Target, a GAD-like domain-containing protein from Methylobacterium (possibly one domain of it): MATEKYESDFDELVADRNPSIVRNFSYEGENDIPEHLKYMWSKVGISSWEGGTFWTCDPAMVWGAIEDSLERKKLLKASECVPYAISAFGSVFAWNEMLGVIRFEFQRGRIISFNNPDNLKK

Starting design, a 92-residue minibinder: SYLSDDDKRVLNEDIPKIINEINNIGDLDLDKQRLDVDSSEDKRIIRDKVVIIVQKLRNILDGKTPTPEQQEIIDFIISLLDIFIASVFLGN

A model of the two together, with the target as the first chain:
């Protein structure tokens, strides 16, 4: 996606949905993350959306859960994931350079890739 | 735990009606975790409906344990919310 298009669409979305911003945040970790995640955090920081239906998050907020979820996985390391959002039902959304967006369903013990849903079963 | 008659109505009638409205507007593919819509206005309408469904579900589940049949509906709505969240942040 072109950066200018994403930024324009995201600004419109923020104006339309008016999330509740809790604090500023910028990613300072070592992983390479998409420019649109940097832009998201620069605009809405750590924020609550839709009355608490989902949140953007600081990776540190969920880091322990990510490490526990991946403890026995051989192909995916917690250090390679950058969590950025959580839902009211316990899903954690993370960026991985190789897999793109992945979802941790802690209530069901599953990890799902949005780009290729079947590739994380192992 | 017991759902009230009102909670049962919300789960079995109100929520499915809204899901049907979403399916009439867009092309939902849970296997591919996608929601295809033709216009920005339709996408906004669907986002509003997803929020309504999720809020209704959260109200029903406050302090209650769903039956296995109810859990199936709940899992569907969670998947729909997750598709919505993906569309919000990464331009799906």
């Amino acid at each position: 996606m072109a950066t200018e298009k994403y930024e324009s669409d995201f600004d419109e979305l923020v104006a339309d949905r008016n999330p509740s911003i809790v604090r500023n945040f910028s990613y300072e970790g070592e992983n390479d993350i998409p420019e649109h995640l940097k832009y998201m955090w620069s605009k809405v920081g750590i924020s609550s959306w839709e009355g608490g239906t989902f949140w953007t998050c600081d990776p540190a907020m969920v880091w322990g859960a990510i490490e526990d979820s991946l403890e026995r996985k051989k192909l995916l390391k917690a250090s390679e994931c950058v969590p950025y959002a959580i839902s009211a039902f316990g899903s954690v959304f993370a960026w991985n350079e190789m897999l793109g967006v992945i979802r941790f369903e802690f209530q069901r013990g599953r990890i799902i890739s949005f780009n290729n849903p079947d590739n994380l079963k192992k | 735990s017991y759902l009230s008659d009102d909670d049962k109505r919300v789960l079995n009638e109100d929520i499915p009606k809204i899901i049907n409205e979403i399916n009439n507007i867009g092309d939902l593919d849970l296997d591919k975790q996608r929601l295809d819509v033709d216009s920005s206005e339709d996408k906004r309408i669907i986002r509003d409906k997803v929020v309504i469904i999720v809020q209704k579900l959260r109200n029903i589940l406050d302090g209650k344990t769903p039956t296995p049949e109810q859990q199936e509906i709940i899992d569907f709505i969670i998947s729909l919310l997750d598709i919505f969240i993906a569309s919000v942040f990464l331009g799906n």

The site centred on an aromatic surface of the target formed by F54, F89, F93 and F114. Charged residues bordered it, including D16 and R17 on a helix and R103, E105 and R108 in a strand and loop. The binder covered it with helices 2 and 3, plus Q33 from strand 2. All structures and rankings here reflect how a prediction model saw the interface, and none came from an experiment.

## Mutant 1: D75Y and D82L

Two acids on binder helix 3 were replaced. D75 had formed a salt bridge with target R108. D82 had hydrogen-bonded to target S91, rested against F93 and paired with R103, close to the like-charged E105.

The mutant ranked far lower than the parent sequence, and the model could not place it reliably. Leaving two target arginines without their partners was a plausible cause, though the two changes could not be separated.

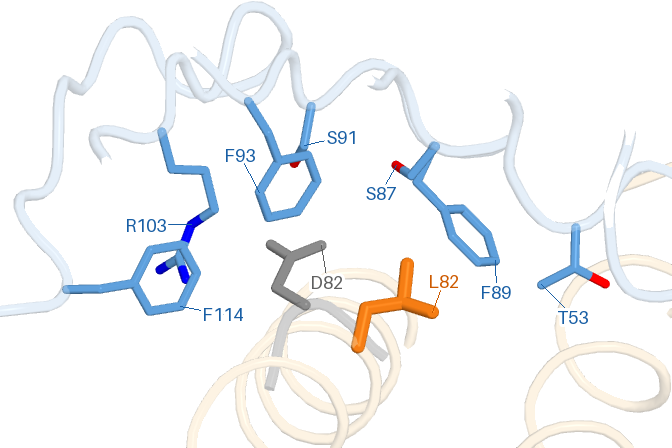
D82L laid onto the earlier pose near target S91, F93 and R103, with the old side chain gray, the new one orange and target residues blue. Only one of the repeated predictions is pictured each time, with dashes for its possible hydrogen bonds; the text counts only contacts that most of the models share.

## Mutant 2: R58S

R58, on binder helix 2, had lain against target A88 and F89. With serine there, the design ranked lower, and no dependable pose emerged. Serine was probably too short to cover that loop as arginine's long stem had.

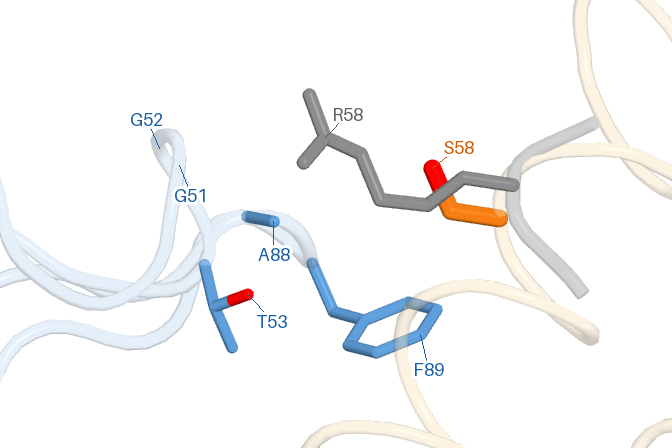
R58S beside target G51, A88 and F89.

## Mutant 3: R58Y

The same binder arginine, with its contacts to target A88 and F89, became tyrosine. The ranking hardly moved. Y58 only grazed target F89, while binder F84 picked up a contact with target E50. Set beside the serine result, this suggested that size mattered more here than positive charge.

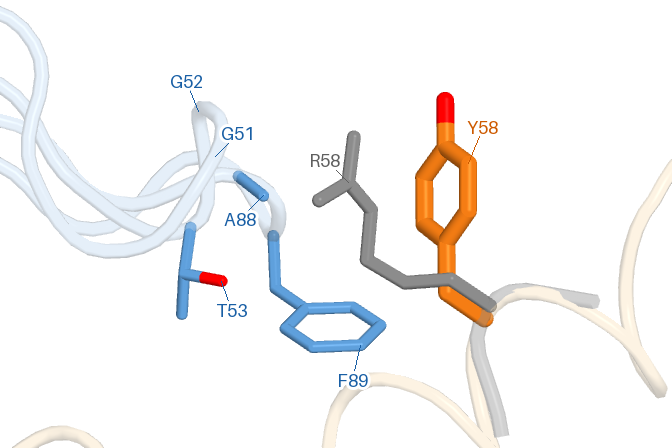
R58Y beside target G51, A88 and F89.

## Mutant 4: S79D and A86F

Both changes fell on binder helix 3, where S79 had made no lasting contact and A86 had touched target F114.

This pair ranked higher and became the parent sequence. D79 formed a salt bridge with target R108, despite sitting near E105. F86 reached both V101 and F114 of the target, and binder Q33 gained a hydrogen bond to the target's S113 backbone. An added charge pair and fuller hydrophobic packing were both plausible benefits, but neither change was tested alone.

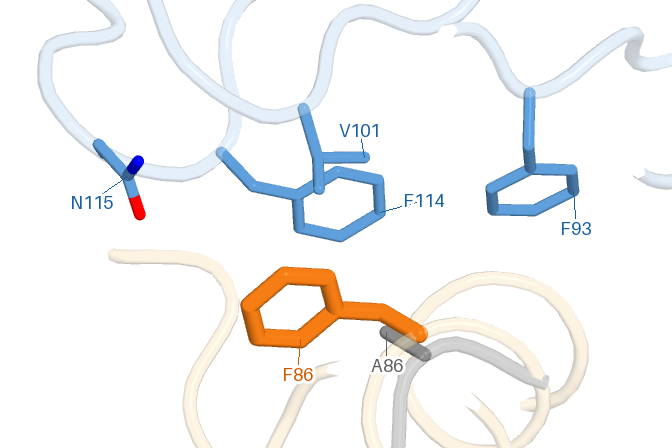
A86F among target F93, V101 and F114.

## Mutant 5: L81P

Binder L81, which had packed against target T53 and F89, was changed to proline. The design ranked far lower and had no credible docked position. Proline lacks the backbone NH needed for helical hydrogen bonding, so it likely distorted helix 3 as well as removing a hydrophobic contact.

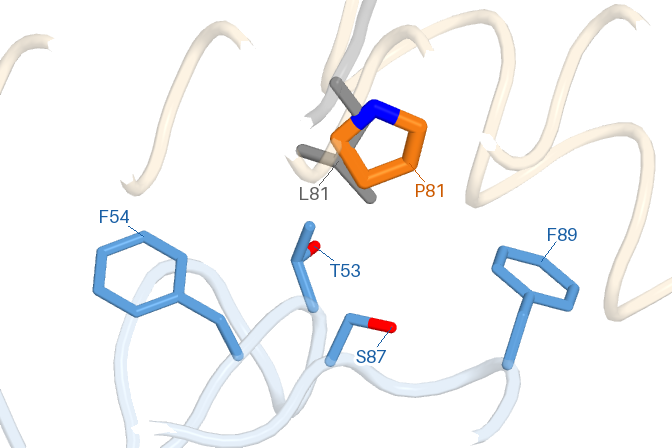
L81P near target T53, F54 and F89.

## Mutant 6: Q33E and R58K

Binder Q33 had hydrogen-bonded to target R103 and the S113 backbone, and had leaned on F114. Binder R58 had touched target A88 and hydrogen-bonded to the G51 backbone.

Together the changes ranked level with the parent sequence, which was retained. E33 formed a salt bridge with R103 and stayed on F114, and K58 stayed on A88, but both backbone hydrogen bonds disappeared. The new charge pair may have offset those losses.

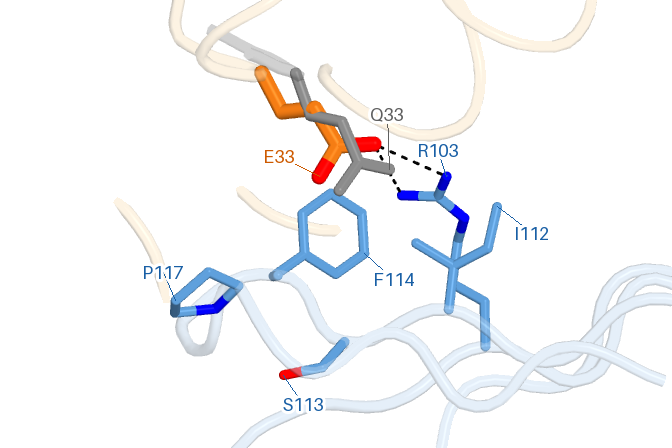
Q33E near target R103, S113 and F114.

## Mutant 7: R44N

R44 on binder helix 2 had no persistent target contact in the parent sequence's model. Changing it to asparagine left the ranking essentially unchanged. N44 hydrogen-bonded to target D16, but a polar contact at the rim, in competition with water, probably added little.

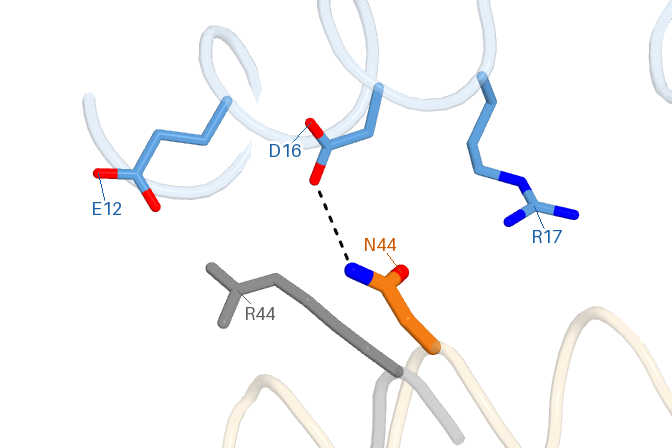
R44N facing target E12, D16 and R17.

## Mutant 8: L90Y

Tyrosine replaced binder L90, which had nestled among target P34, L37, Y84, W95 and V101. The mutant ranked about the same. Y90 kept only W95 and V101. Elsewhere, binder D79 gained a salt bridge with target R103, and binder Q33 lost its bond to the target's S113 backbone. The end of helix 3 appeared to tolerate different packing arrangements.

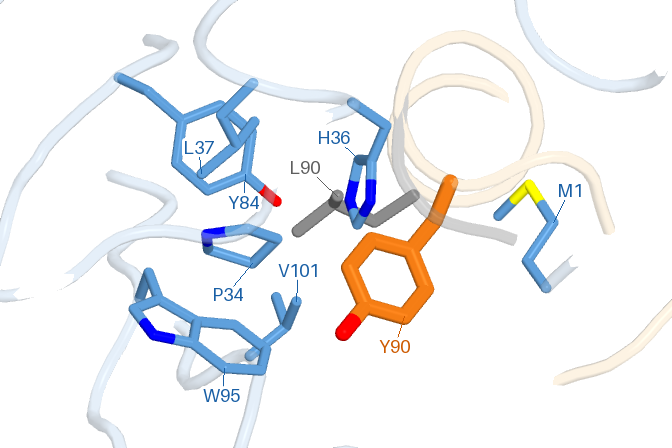
L90Y among target L37, Y84, W95 and V101.

## Mutant 9: R58E and D82K

This mutant reversed two binder charges. R58 had contacted target G51 and A88, while D82 had engaged target S91, F93 and R103, with E105 nearby.

It ranked far lower, and the predicted placement became unreliable. A lysine facing R103 would be expected to repel it. Both mutants that removed D82 had now fared badly, but each carried a second change, so its role remained an inference.

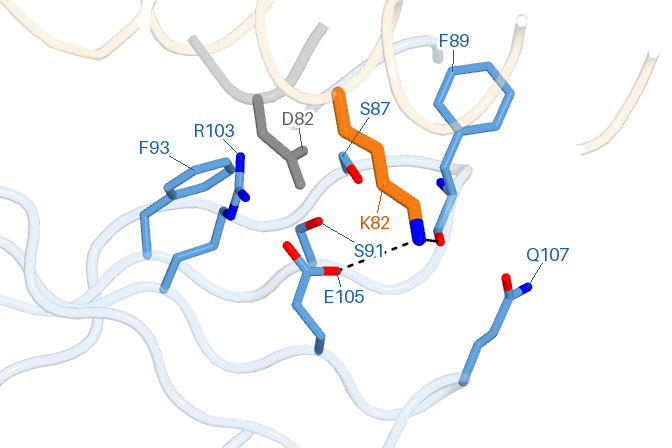
D82K near target S91, R103 and E105.

## Mutant 10: F89Q

The binder's own F89, near the end of helix 3, became glutamine. It had packed against target F10, M40, W49, F54, T56, Y84 and A85, and its backbone had hydrogen-bonded to target Y6.

The mutant ranked higher and was carried forward. The pose shifted, leaving Q89 touching only target F54. Binder R47, R58 and D79 gained contacts with target R17, G52 and R103, respectively. Binder Q33, L81 and F84 lost theirs with target S113, T53 and F54. The contacts did not clearly explain the gain, though removing the ring may have let the binder settle differently.

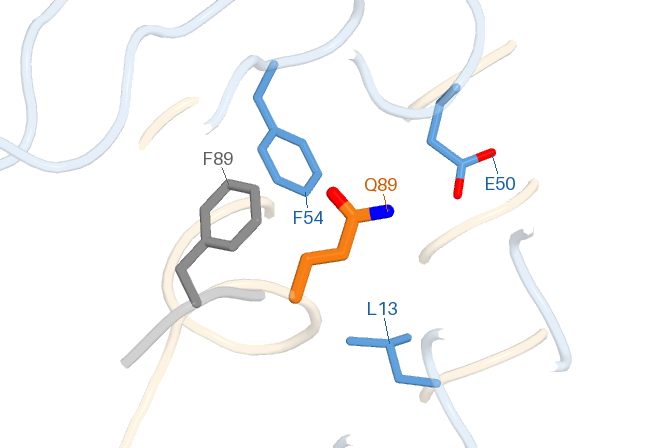
F89Q near target L13, E50 and F54, with the old binder laid onto the new pose.

## Mutant 11: V51L

Binder V51, which had rested on target E50, was enlarged to leucine. The result ranked lower. L51 still touched E50, and binder R44 gained contacts with target E12 and D16, but binder R58 lost target G52. The larger side chain may have nudged helix 2 out of position, although the evidence was thin.

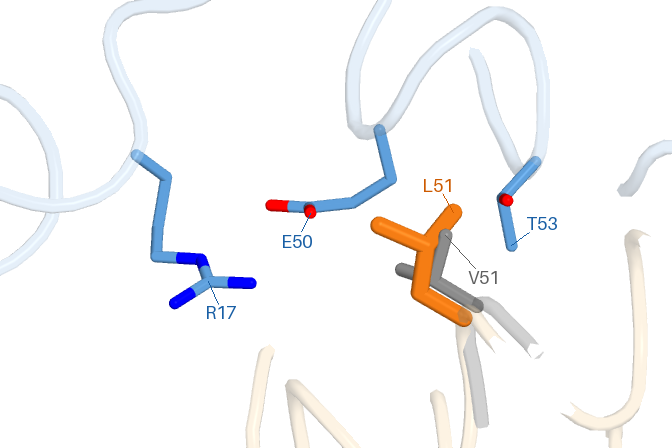
V51L near target R17, E50 and T53.

## Mutant 12: D48E

Binder D48 had formed a salt bridge with target R17. Lengthening it to glutamate gave a lower ranking. E48 only brushed R17, and binder R47 also lost contact with that arginine. Keeping the charge had not preserved the pairing, though this did not establish why the ranking fell.

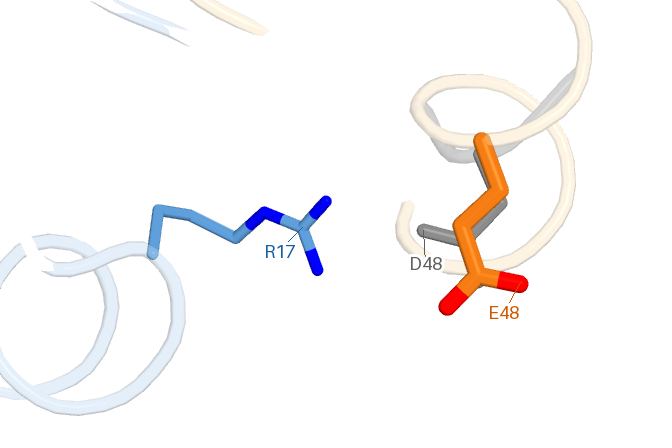
D48E beside target R17.

## Mutant 13: R44K and F86Y

In the current parent sequence, R44 had paired with target D16, and F86 had packed against target F93, V101 and F114.

The double change ranked no differently to speak of. K44 made only glancing contact with target E12, D16 and R17. Y86 retained all three hydrophobic partners, and binder V54 gained target A88. The salt bridge at the rim seemed dispensable.

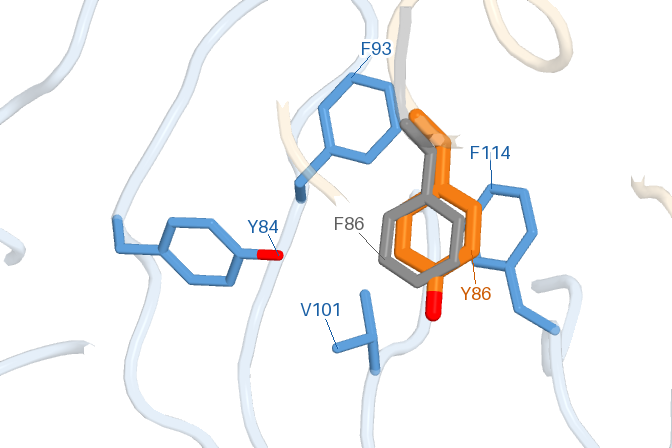
F86Y among target F93, V101 and F114.

## Mutant 14: F86Y

Here binder F86, with its contacts to target F93, V101 and F114, was changed alone. It ranked alongside the parent sequence. Y86 touched the same residues, suggesting that the ring did the work and the hydroxyl was simply accommodated.

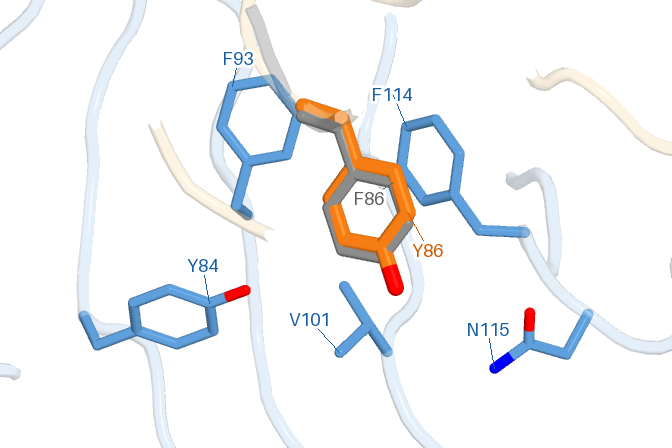
F86Y near target Y84, F93, V101 and F114.

## Mutant 15: Q89Y

Binder Q89, whose only partner had been target F54, became tyrosine. This ranked higher and took over as the parent sequence. Y89 packed against target L13, W49, E50 and F54 and hydrogen-bonded to E50, while binder N92 gained contact with target H36.

Tyrosine occupied a partly different spot from the original phenylalanine. Its combination of a ring and a polar tip probably suited these mixed hydrophobic and acidic surroundings.

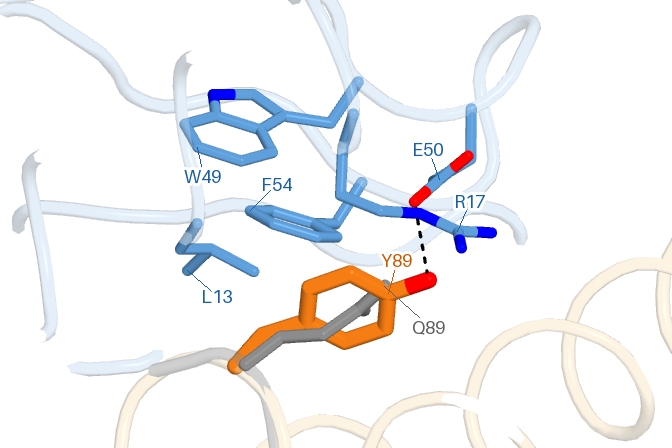
Q89Y among target L13, W49, E50 and F54.

## Mutant 16: D48F

Phenylalanine replaced binder D48, the salt-bridge partner of target R17. The ranking held roughly steady. F48 found no stable partner, binder R47 lost target R17, and binder L90 lost target Y84. The bridge was therefore not essential in this background, and its loss alone was a poor explanation for the earlier D48E result.

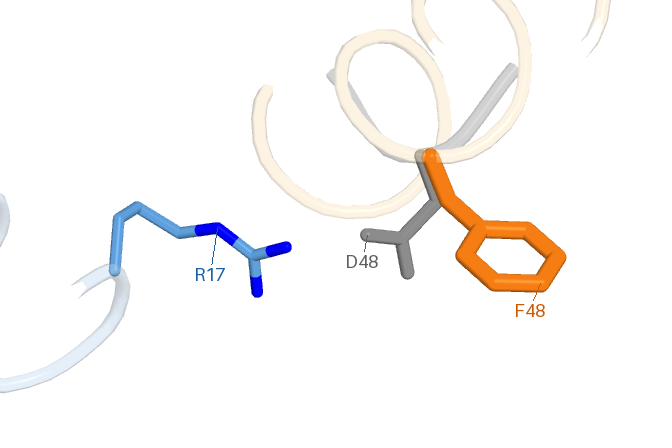
D48F beside target R17.

## Mutant 17: R34M

R34 on binder strand 2 had only skimmed target F114 and N115. The methionine mutant ranked about even with the parent sequence. M34 made no consistent contact, and binder D82 now lay near the like-charged target E105. Position 34 was probably too peripheral to matter much.

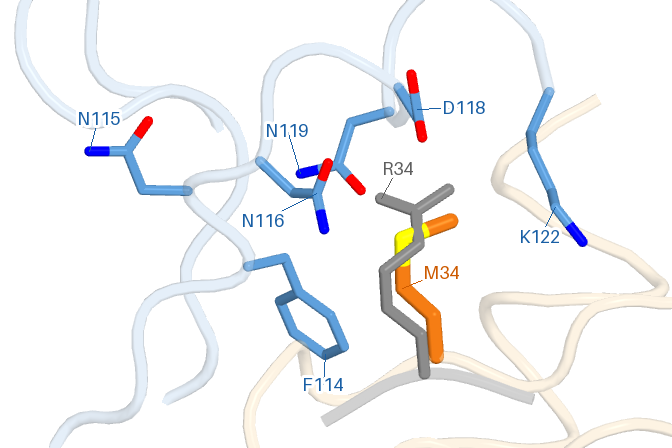
R34M near target F114 and N115.

## Mutant 18: R34K and F86Y

Binder R34 had lightly touched target F114 and N115, and binder F86 had sat on target F93, V101 and F114. Changing both made no real difference to the ranking. K34 had no regular partner and Y86 kept the ring's contacts, consistent with the tolerance already seen at each position.

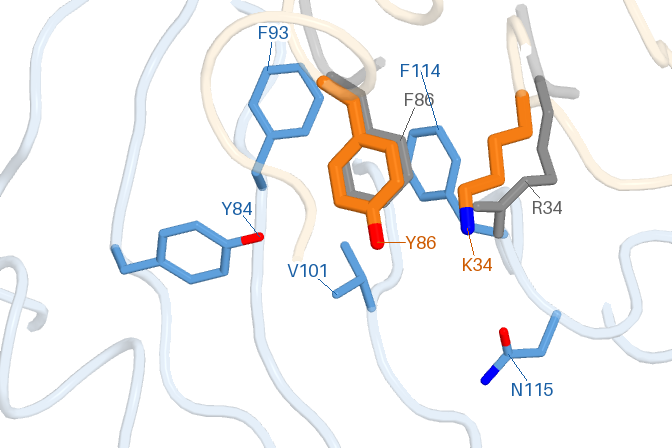
F86Y and R34K near target F93, V101, F114 and N115.

## Mutant 19: I85L

Binder I85, which had packed against target T53 and F54, became leucine. The two ranked similarly, so the parent sequence stayed. L85 touched target F54 and F93, and the backbone of binder L90 gained a hydrogen bond to target Y84. Binder D82 lost its bond to target S87, and binder F86 lost target F93. These small rearrangements appeared to balance out.

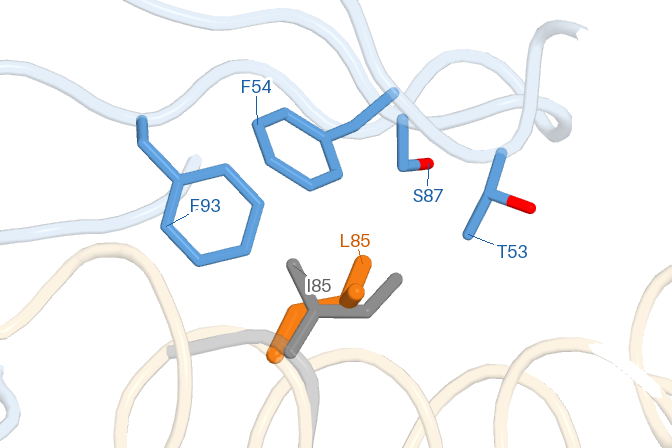
I85L among target T53, F54 and F93.

## The final design and the target's preferences

The best design was mutant 15, which differed from the start by S79D, A86F and F89Y. It ranked far higher than the starting design, and its predicted interface was confident.

Final sequence: SYLSDDDKRVLNEDIPKIINEINNIGDLDLDKQRLDVDSSEDKRIIRDKVVIIVQKLRNILDGKTPTPEQQEIIDFIIDLLDIFIFSVYLGN

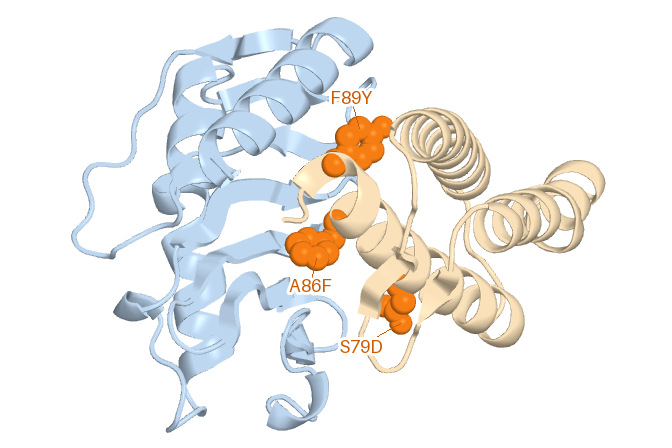
The final complex, with the target pale blue, the binder pale orange and side chains that differ from the start shown as orange spheres.

The predictions favored an intact helix 3 presenting hydrophobic side chains to the target's aromatic surface. Binder I78 and L81, with V54 and L57 from helix 2, surrounded target F89. Isoleucine or leucine at binder position 85 covered target F54, and phenylalanine or tyrosine at 86 covered target V101 and F114. Tyrosine was the best residue tried at binder position 89, where it combined packing with a hydrogen bond to target E50.

The models also favored acids facing the target's arginines, with binder D75 at R108, D79 at R108 and R110, and D82 at R103, although none was tested alone. Binder position 58 appeared to need a long or bulky side chain, while 34, 44 and 90 accepted the alternatives tried.

The changes to avoid, by these predictions, were proline at binder position 81, serine at 58, leucine at 51, glutamate at 48, and the combinations that removed D82 from beside target R103.